# Editing an antibody Fv against an Aquabacterium PAS domain-containing protein

The target was a PAS domain-containing protein from Aquabacterium.

Target sequence: MTPPASLLPAAREIERGTILVLTLDLRQRIRYCSPAMAQATGFAPHELVREPLQRLRHPDMPMRVMRELWEALEAGVAWVAPFKLACKDGGHCWARASFAPVVDRHGGLSIVVVLTRPGAIHVRGAEALYAAMRNRTTAWLETLAAHRRELPDVLRW

Starting Fv, numbered sequentially along each chain: VH: EVQLVESGGGLIQPGGSLRLSCSASEFFSLEDRLTWVRQAPGKGLEWVSIIILKAFKLYADSVKGRFSISRDDSRNTLYLQMNSLRAEDTAVYYCARRTDPDESDPDDEPKEIWGQGTMVTVSS VL: QSALTQPPSASGSPGQSVTISCTGTRSDGIDYDYLSWYQQHPGKAPKLIISEANKRPSGVPARFSGSKSGNRASLTVSGLQTEDEADYYCSSFAYNKNEHVFGTGTKVTVL

Predicted complex (target, then binder):
Amino acid sequence: MTPPASLLPAAREIERGTILVLTLDLRQRIRYCSPAMAQATGFAPHELVREPLQRLRHPDMPMRVMRELWEALEAGVAWVAPFKLACKDGGHCWARASFAPVVDRHGGLSIVVVLTRPGAIHVRGAEALYAAMRNRTTAWLETLAAHRRELPDVLRW
Amino acid sequence: EVQLVESGGGLIQPGGSLRLSCSASEFFSLEDRLTWVRQAPGKGLEWVSIIILKAFKLYADSVKGRFSISRDDSRNTLYLQMNSLRAEDTAVYYCARRTDPDESDPDDEPKEIWGQGTMVTVSS
Amino acid sequence: QSALTQPPSASGSPGQSVTISCTGTRSDGIDYDYLSWYQQHPGKAPKLIISEANKRPSGVPARFSGSKSGNRASLTVSGLQTEDEADYYCSSFAYNKNEHVFGTGTKVTVL
């Protein structure tokens, strides 16, 4: 049963020209988030630091997309796609998310995440594609196997 | 007890190639930092190369283009392919495994294990 | 050559304290908050004794301590014992070169 739209918080938007930053360790835990990131989502900084990235993953983000993200990072490749952020009030905020591995000052590896305002066309495309992935998980897997494709272009800028 | 055992060292002429192996008694985790360090006889320690995750690799300037690090997690083994060997590559080669602490566990600490080394001698 | 310079030797009598310096240059981008110290006995592999400038792993005696100030890190061995006779190396990452580096090494002798 889906709750009526009037009971859900309104979608938030990243302001034009605003850049949100967070960093992750190799276990997907948040090391740092910029103050604007915490303000955009409603979580205080101490509520996010040391927490799993999953605190910010809206349930509408398919697990397949999250797996492809991490596979790219393990291969040393940046990943860019629309990302639906979860907000503390139960709402969401769409971002253009760029995840990239970076050698930190200690010679280890950190994941730098840069989030900016996405274009409306990319949001609409992602909403449709991600809904299809959620509603056709088996069919999606069979489609990938049949076509031997990487992620669809809407998940790449 | 976790153990690392290097193998593949030996005597080789300049210009030759060797592949070193480092076998671990426990499986590598994806987040492990796997490192080669060498020590020429009577000299100090010199970092050679590191691999993090599956494919993120760094090399010392002295070996770039000649050495290649890789890992095979199904065989629980770290490799160092050494090509175009030179006399100054003569050293004991150690492998080391470092696992960073889980920051969500305040009692966790870094773990670091070293092998006992394998000797590579490059001589004409 | 090495970005991290140590004195070649240091000595003390049993029960005394020995301090070893590890000094770099600003141009290499070394972060002394993340500097490690290693002990190496003859014929043996190195062993980590200090991480993150001043943290001591489990199993390392409390007489080993680390500190930092400016472009300098120090290892102090208090209450020196005969088994502390070994070579000691500092180690860090030189981020301007994308290289891990070891210090030049210090031989500690117990008199």

All structures and binding effects here are model predictions, not experimental findings.

## CDR-H2, CDR-H3 and the light-chain loops

The first trial was heavy F56D + light G29L. Heavy F56 lay against target V103 and L109, while light G29 had no lasting contact. The predicted verdict was a steep decline from the starting design, and the complex could not be modelled reliably. Putting a carboxylate against aliphatic side chains was the likelier cause, though neither edit was tried alone.

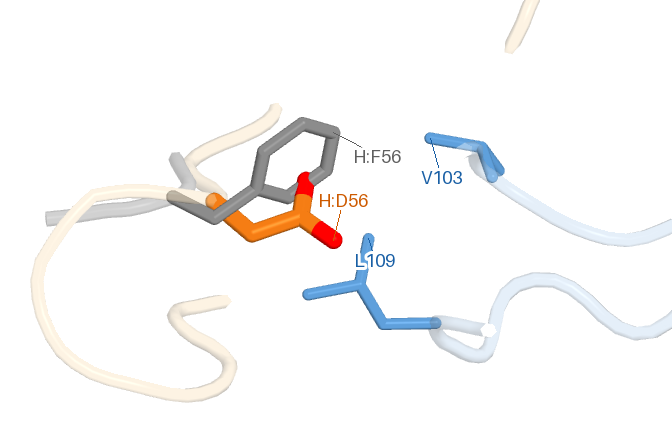
Heavy F56D beside target V103 and L109, overlaid on the earlier pose, with the old side chain gray, the new one orange and target residues blue. Throughout, dashed lines are the polar contacts of just the one model drawn; the text counts only contacts that most of the models share.

Next came heavy D100K + light Y34H. Heavy D100 had a backbone hydrogen bond with target R27, and light Y34 rested on target H106. Affinity was estimated to be far below that of the incumbent, still the starting design, and no dependable pose emerged. Lysine may have been unwelcome near the target's arginines, or the smaller ring may have supported target H106 poorly.

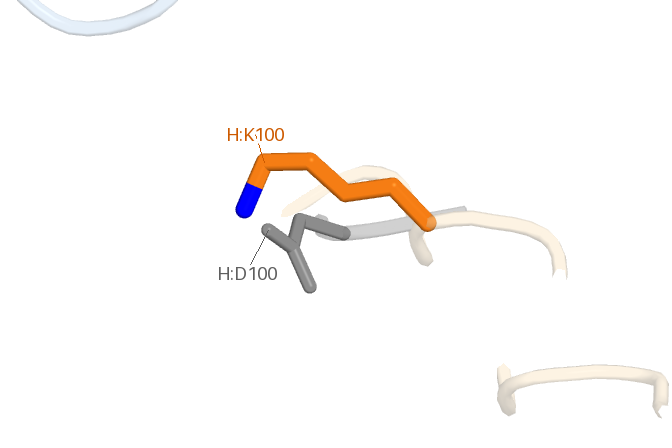
Heavy D100K, with no target residue near enough to draw.

In heavy S104D + light Y32L, the serine had touched target R29 and the tyrosine had no steady partner. Predicted affinity rose, and this became the incumbent. Heavy D104 formed salt bridges with target R31 and R50, while light L32 made no lasting contact. Heavy D100 and P101 lost their backbone hydrogen bonds with target R27. Charge pairing with the arginine cluster plausibly outweighed that loss, although the light edit may have contributed.

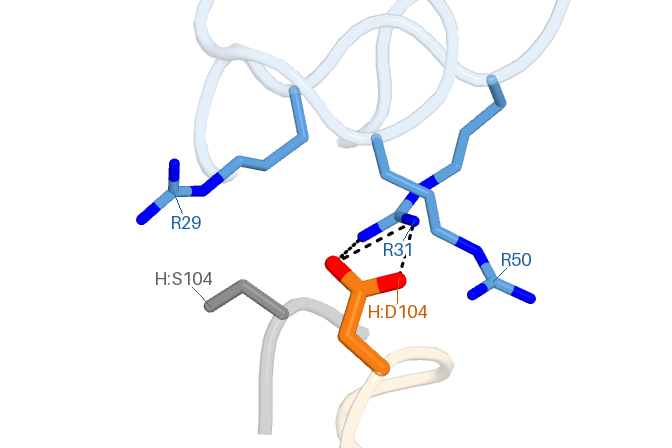
Heavy S104D with target R29, R31 and R50.

Heavy K54R + A55G altered neighbours that both hydrogen-bonded to target E74, backbone to backbone. The lysine also lay against that glutamate and formed a salt bridge with it, and the alanine touched target A75. The variant was predicted to engage the target more tightly, and both edits were kept. The interactions with target E74 survived and the one with A75 disappeared, so the contacts did not explain the gain. Glycine may have eased the turn, or arginine may have paired better with the carboxylate.

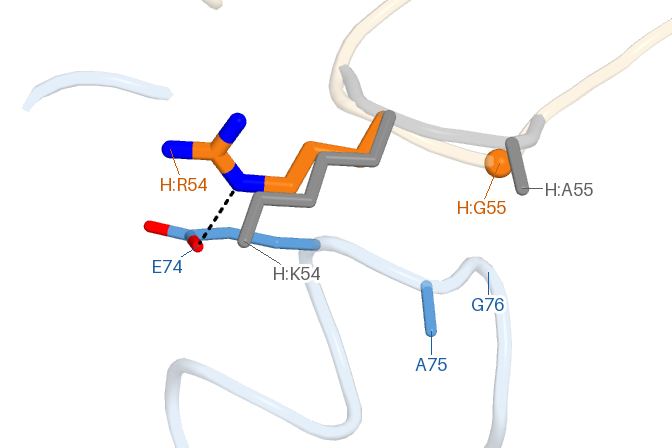
Heavy K54R + A55G with target E74, A75 and G76.

The following trial was heavy D102S + light H100N. The aspartate had bridged to target R27 and R29, and the histidine had lain against target G107. With these edits, predicted affinity fell sharply and the binding mode became uncertain. Losing an acid facing the arginines, a ring against the glycine, or both could have been responsible.

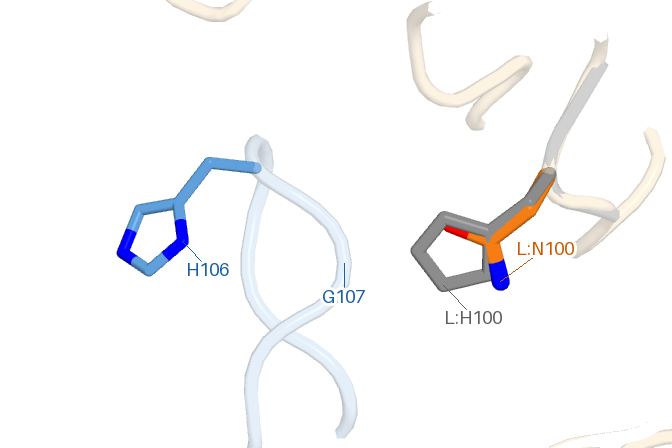
Light H100N beside target H106 and G107, overlaid on the earlier pose.

## The heavy-chain loops and their surroundings

Heavy R33Q + F56I replaced an arginine hydrogen-bonded to target H106, including its backbone, and the ring covering target P101, V103 and L109. Introducing the pair decreased predicted affinity. Heavy Q33 only grazed target L26 and G107, while heavy I56 kept target P101 and L109 but exchanged V103 for G76. The lost hydrogen bonds and the shifted hydrophobic coverage were both plausible costs.

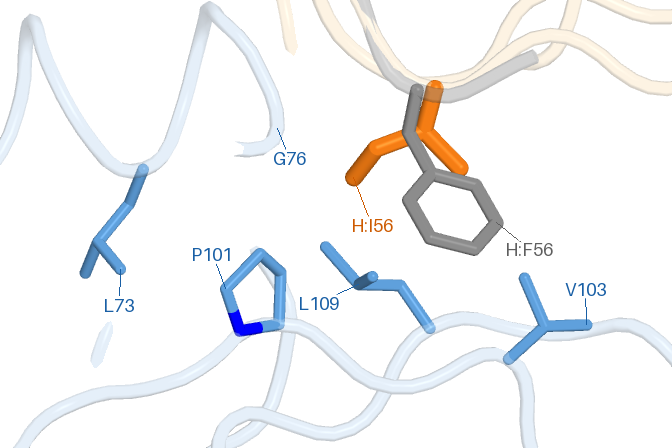
Heavy F56I with target L73, G76, P101, V103 and L109.

Heavy L53Y + D102P changed the leucine nestled among target L26, E74 and L109, along with the aspartate paired with target R27 and R29. The prediction was a decline from the incumbent. Heavy Y53 kept the leucine's contacts, reached target L73 and hydrogen-bonded to the backbone of target L26. Heavy P102, however, scarcely reached target R27, and heavy D104 lost its salt bridges too. Disruption of the acidic loop probably outweighed anything the tyrosine offered.

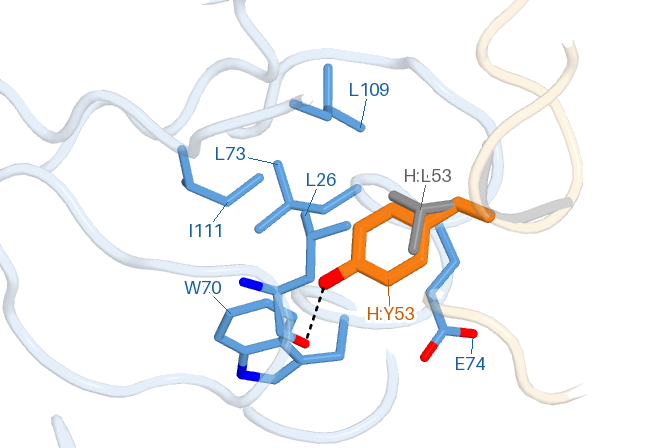
Heavy L53Y with target L26, W70, L73, E74, L109 and I111.

Heavy E109Q neutralized a CDR-H3 residue with no steady target contact. Affinity was estimated to be close to the incumbent's, and the edit was not kept. The glutamine found no partner either, and despite some shifts in contacts elsewhere, this charge seemed dispensable.

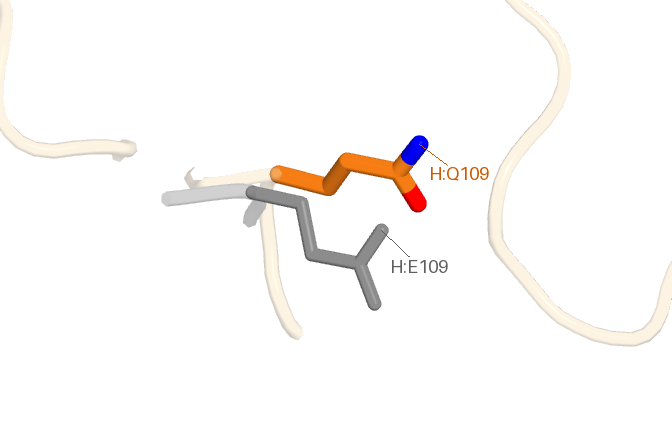
Heavy E109Q, with no target residue within drawing range.

## CDR-L3 and the heavy-chain contacts

Heavy D100E + light N98K involved residues that, in the incumbent, made no lasting contact with the target. Predicted affinity rose, and both edits were carried forward. Light K98 reached target V103, presumably through its aliphatic stem, while heavy E100 still had no stable partner. The new contact may have helped, but light H100 lost its contact with target G107, and the credit could not be assigned to either edit.

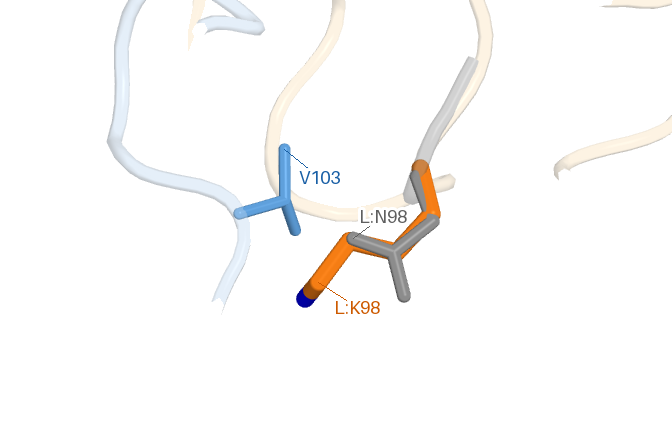
Light N98K with target V103.

In heavy G55F + light F93M, the glycine had shared a backbone hydrogen bond with target E74, and the phenylalanine had spanned target V103, H106 and G107. The variant was predicted to bind far less tightly and had no reliable pose. A bulky residue may have crowded a turn that accommodated alanine and glycine, or methionine may have been a poor substitute for the flat ring.

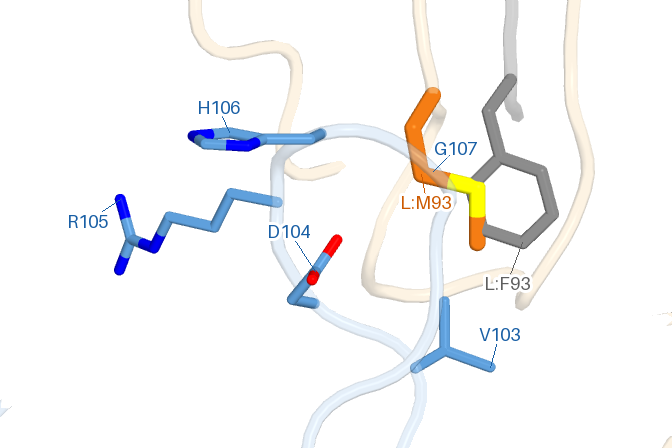
Light F93M with target V103, D104, R105, H106 and G107.

Heavy E31R reversed the charge of a residue that touched target L26 and formed a salt bridge with target R27. With this edit, predicted affinity rose, giving a new incumbent. The arginine lay against both target residues despite the like charge of R27. Heavy E100 and P101 gained backbone hydrogen bonds with target R27, and heavy D102 exchanged its salt bridge to that residue for packing. I would infer that target R27 settled more favorably against CDR-H3, something charge matching alone would not have suggested.

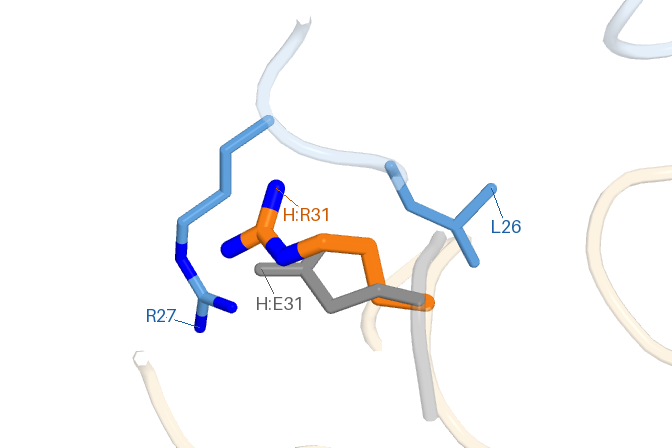
Heavy E31R with target L26 and R27.

Heavy R31L + L58W then replaced that arginine, lying on target L26 and R27, and a leucine that just brushed target V103. Introducing them decreased predicted affinity. Heavy L31 still touched target L26 and R27, and heavy W58 pressed against target V103 and G107, but light Y95 lost its contact with V103. The tryptophan may have displaced a useful light-chain contact, or leucine may have lacked the arginine's reach.

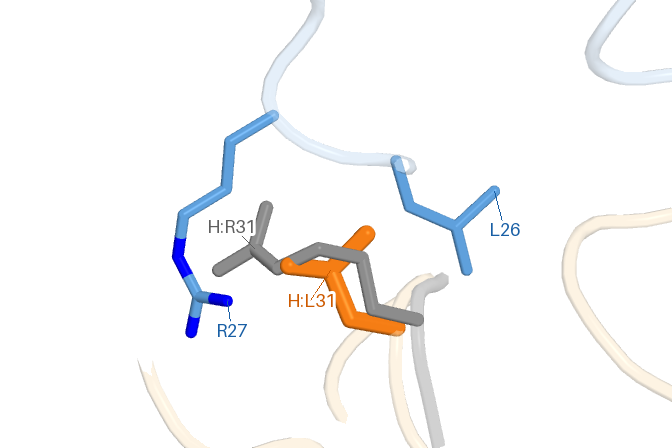
Heavy R31L with target L26 and R27.

Light A94N changed a residue with no steady partner on the target. The prediction showed no real departure from the incumbent, which stayed in place. The asparagine made no lasting contact, and neighbouring light Y95 lost its contacts with target V103 and D104 at no apparent cost. That also weakened the displacement explanation for the previous trial.

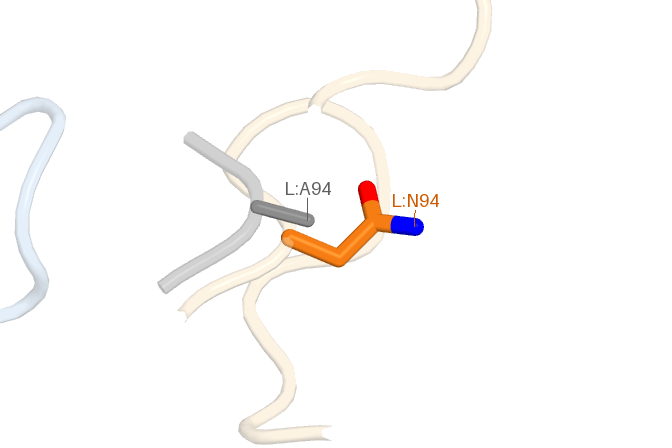
Light A94N, with no target residue close enough to show.

## Around the target's H106 loop and its flanking strands

Heavy R33N shortened an arginine that by now only skimmed target H106, G107 and G108. Affinity was estimated to be far lower, and the complex could no longer be placed with confidence. Such faint contacts did not explain so large a loss. Since the glutamine variant had also declined, the arginine's length or charge may have helped organize the binder's own loops.

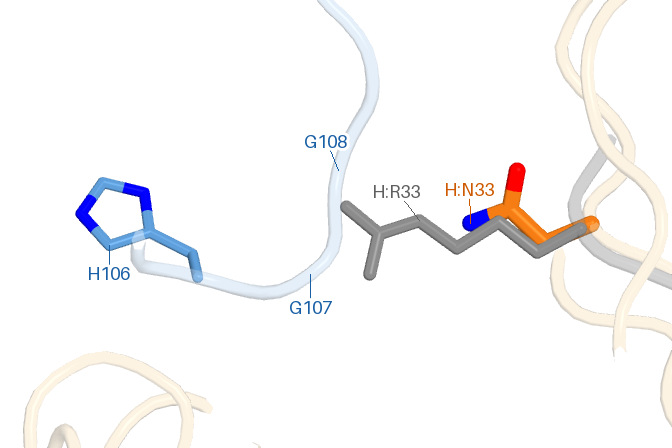
Heavy R33N beside target H106, G107 and G108, overlaid on the earlier pose.

Heavy F56L + light Y34M replaced the rings lying on target P101, V103 and L109 and on target H106, respectively. Predicted affinity fell steeply. Heavy L56 held only target V103, while light M34 still touched target H106. The backbone hydrogen bonds from CDR-H3 to target R27 also disappeared. Reduced hydrophobic coverage was a likely cause, though the methionine could have shared the blame.

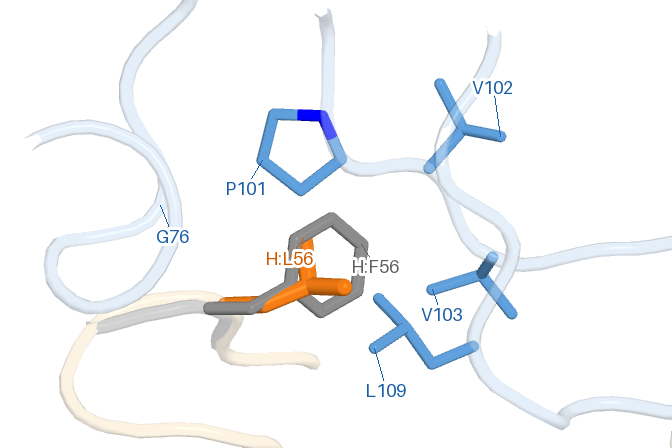
Heavy F56L with target G76, P101, V102, V103 and L109.

## The complex and what the target wants

The best design was the one produced by heavy E31R, carrying heavy E31R + K54R + A55G + D100E + S104D and light Y32L + N98K. It was predicted to bind far better than the start, with a confidently modelled interface.

Final sequence: VH: EVQLVESGGGLIQPGGSLRLSCSASEFFSLRDRLTWVRQAPGKGLEWVSIIILRGFKLYADSVKGRFSISRDDSRNTLYLQMNSLRAEDTAVYYCARRTEPDEDDPDDEPKEIWGQGTMVTVSS VL: QSALTQPPSASGSPGQSVTISCTGTRSDGIDLDYLSWYQQHPGKAPKLIISEANKRPSGVPARFSGSKSGNRASLTVSGLQTEDEADYYCSSFAYNKKEHVFGTGTKVTVL

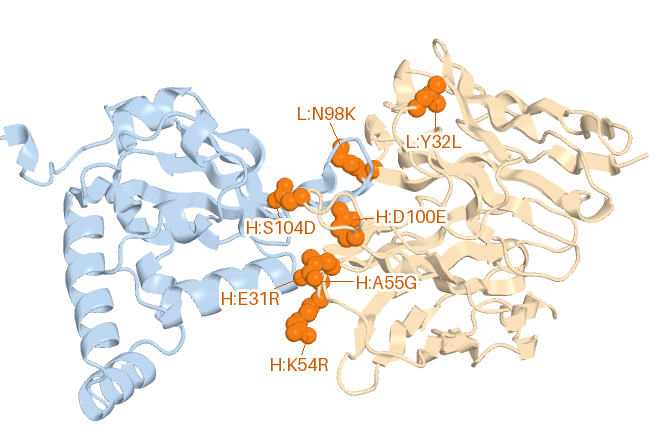
The whole final complex, with the target pale blue, the binder pale orange and side chains that differ from the start as orange spheres.

The predictions favored acids at heavy 102, 103 and 104, facing target R29, R31 and R50, with heavy E100 and P101 providing backbone hydrogen bonds to target R27. In CDR-H2, they favored heavy L53 against target L26 and L109, a basic residue at heavy 54 and a tiny one at 55 against target E74, and heavy F56 across target P101, V103 and L109. The light chain met target V103 through G107 with the rings of Y34, F93, Y95 and H100, joined by the long side chain of K98.

The clearest single-edit evidence favored arginine at heavy 31 and 33, although one sat beside a like charge and the other hardly reached the target. The other cautions came from paired edits and were less certain. They argued against removing the acid at heavy 102, putting lysine at heavy 100, adding bulk at heavy 55 or 58, and replacing heavy F56 or light Y34, F93 or H100.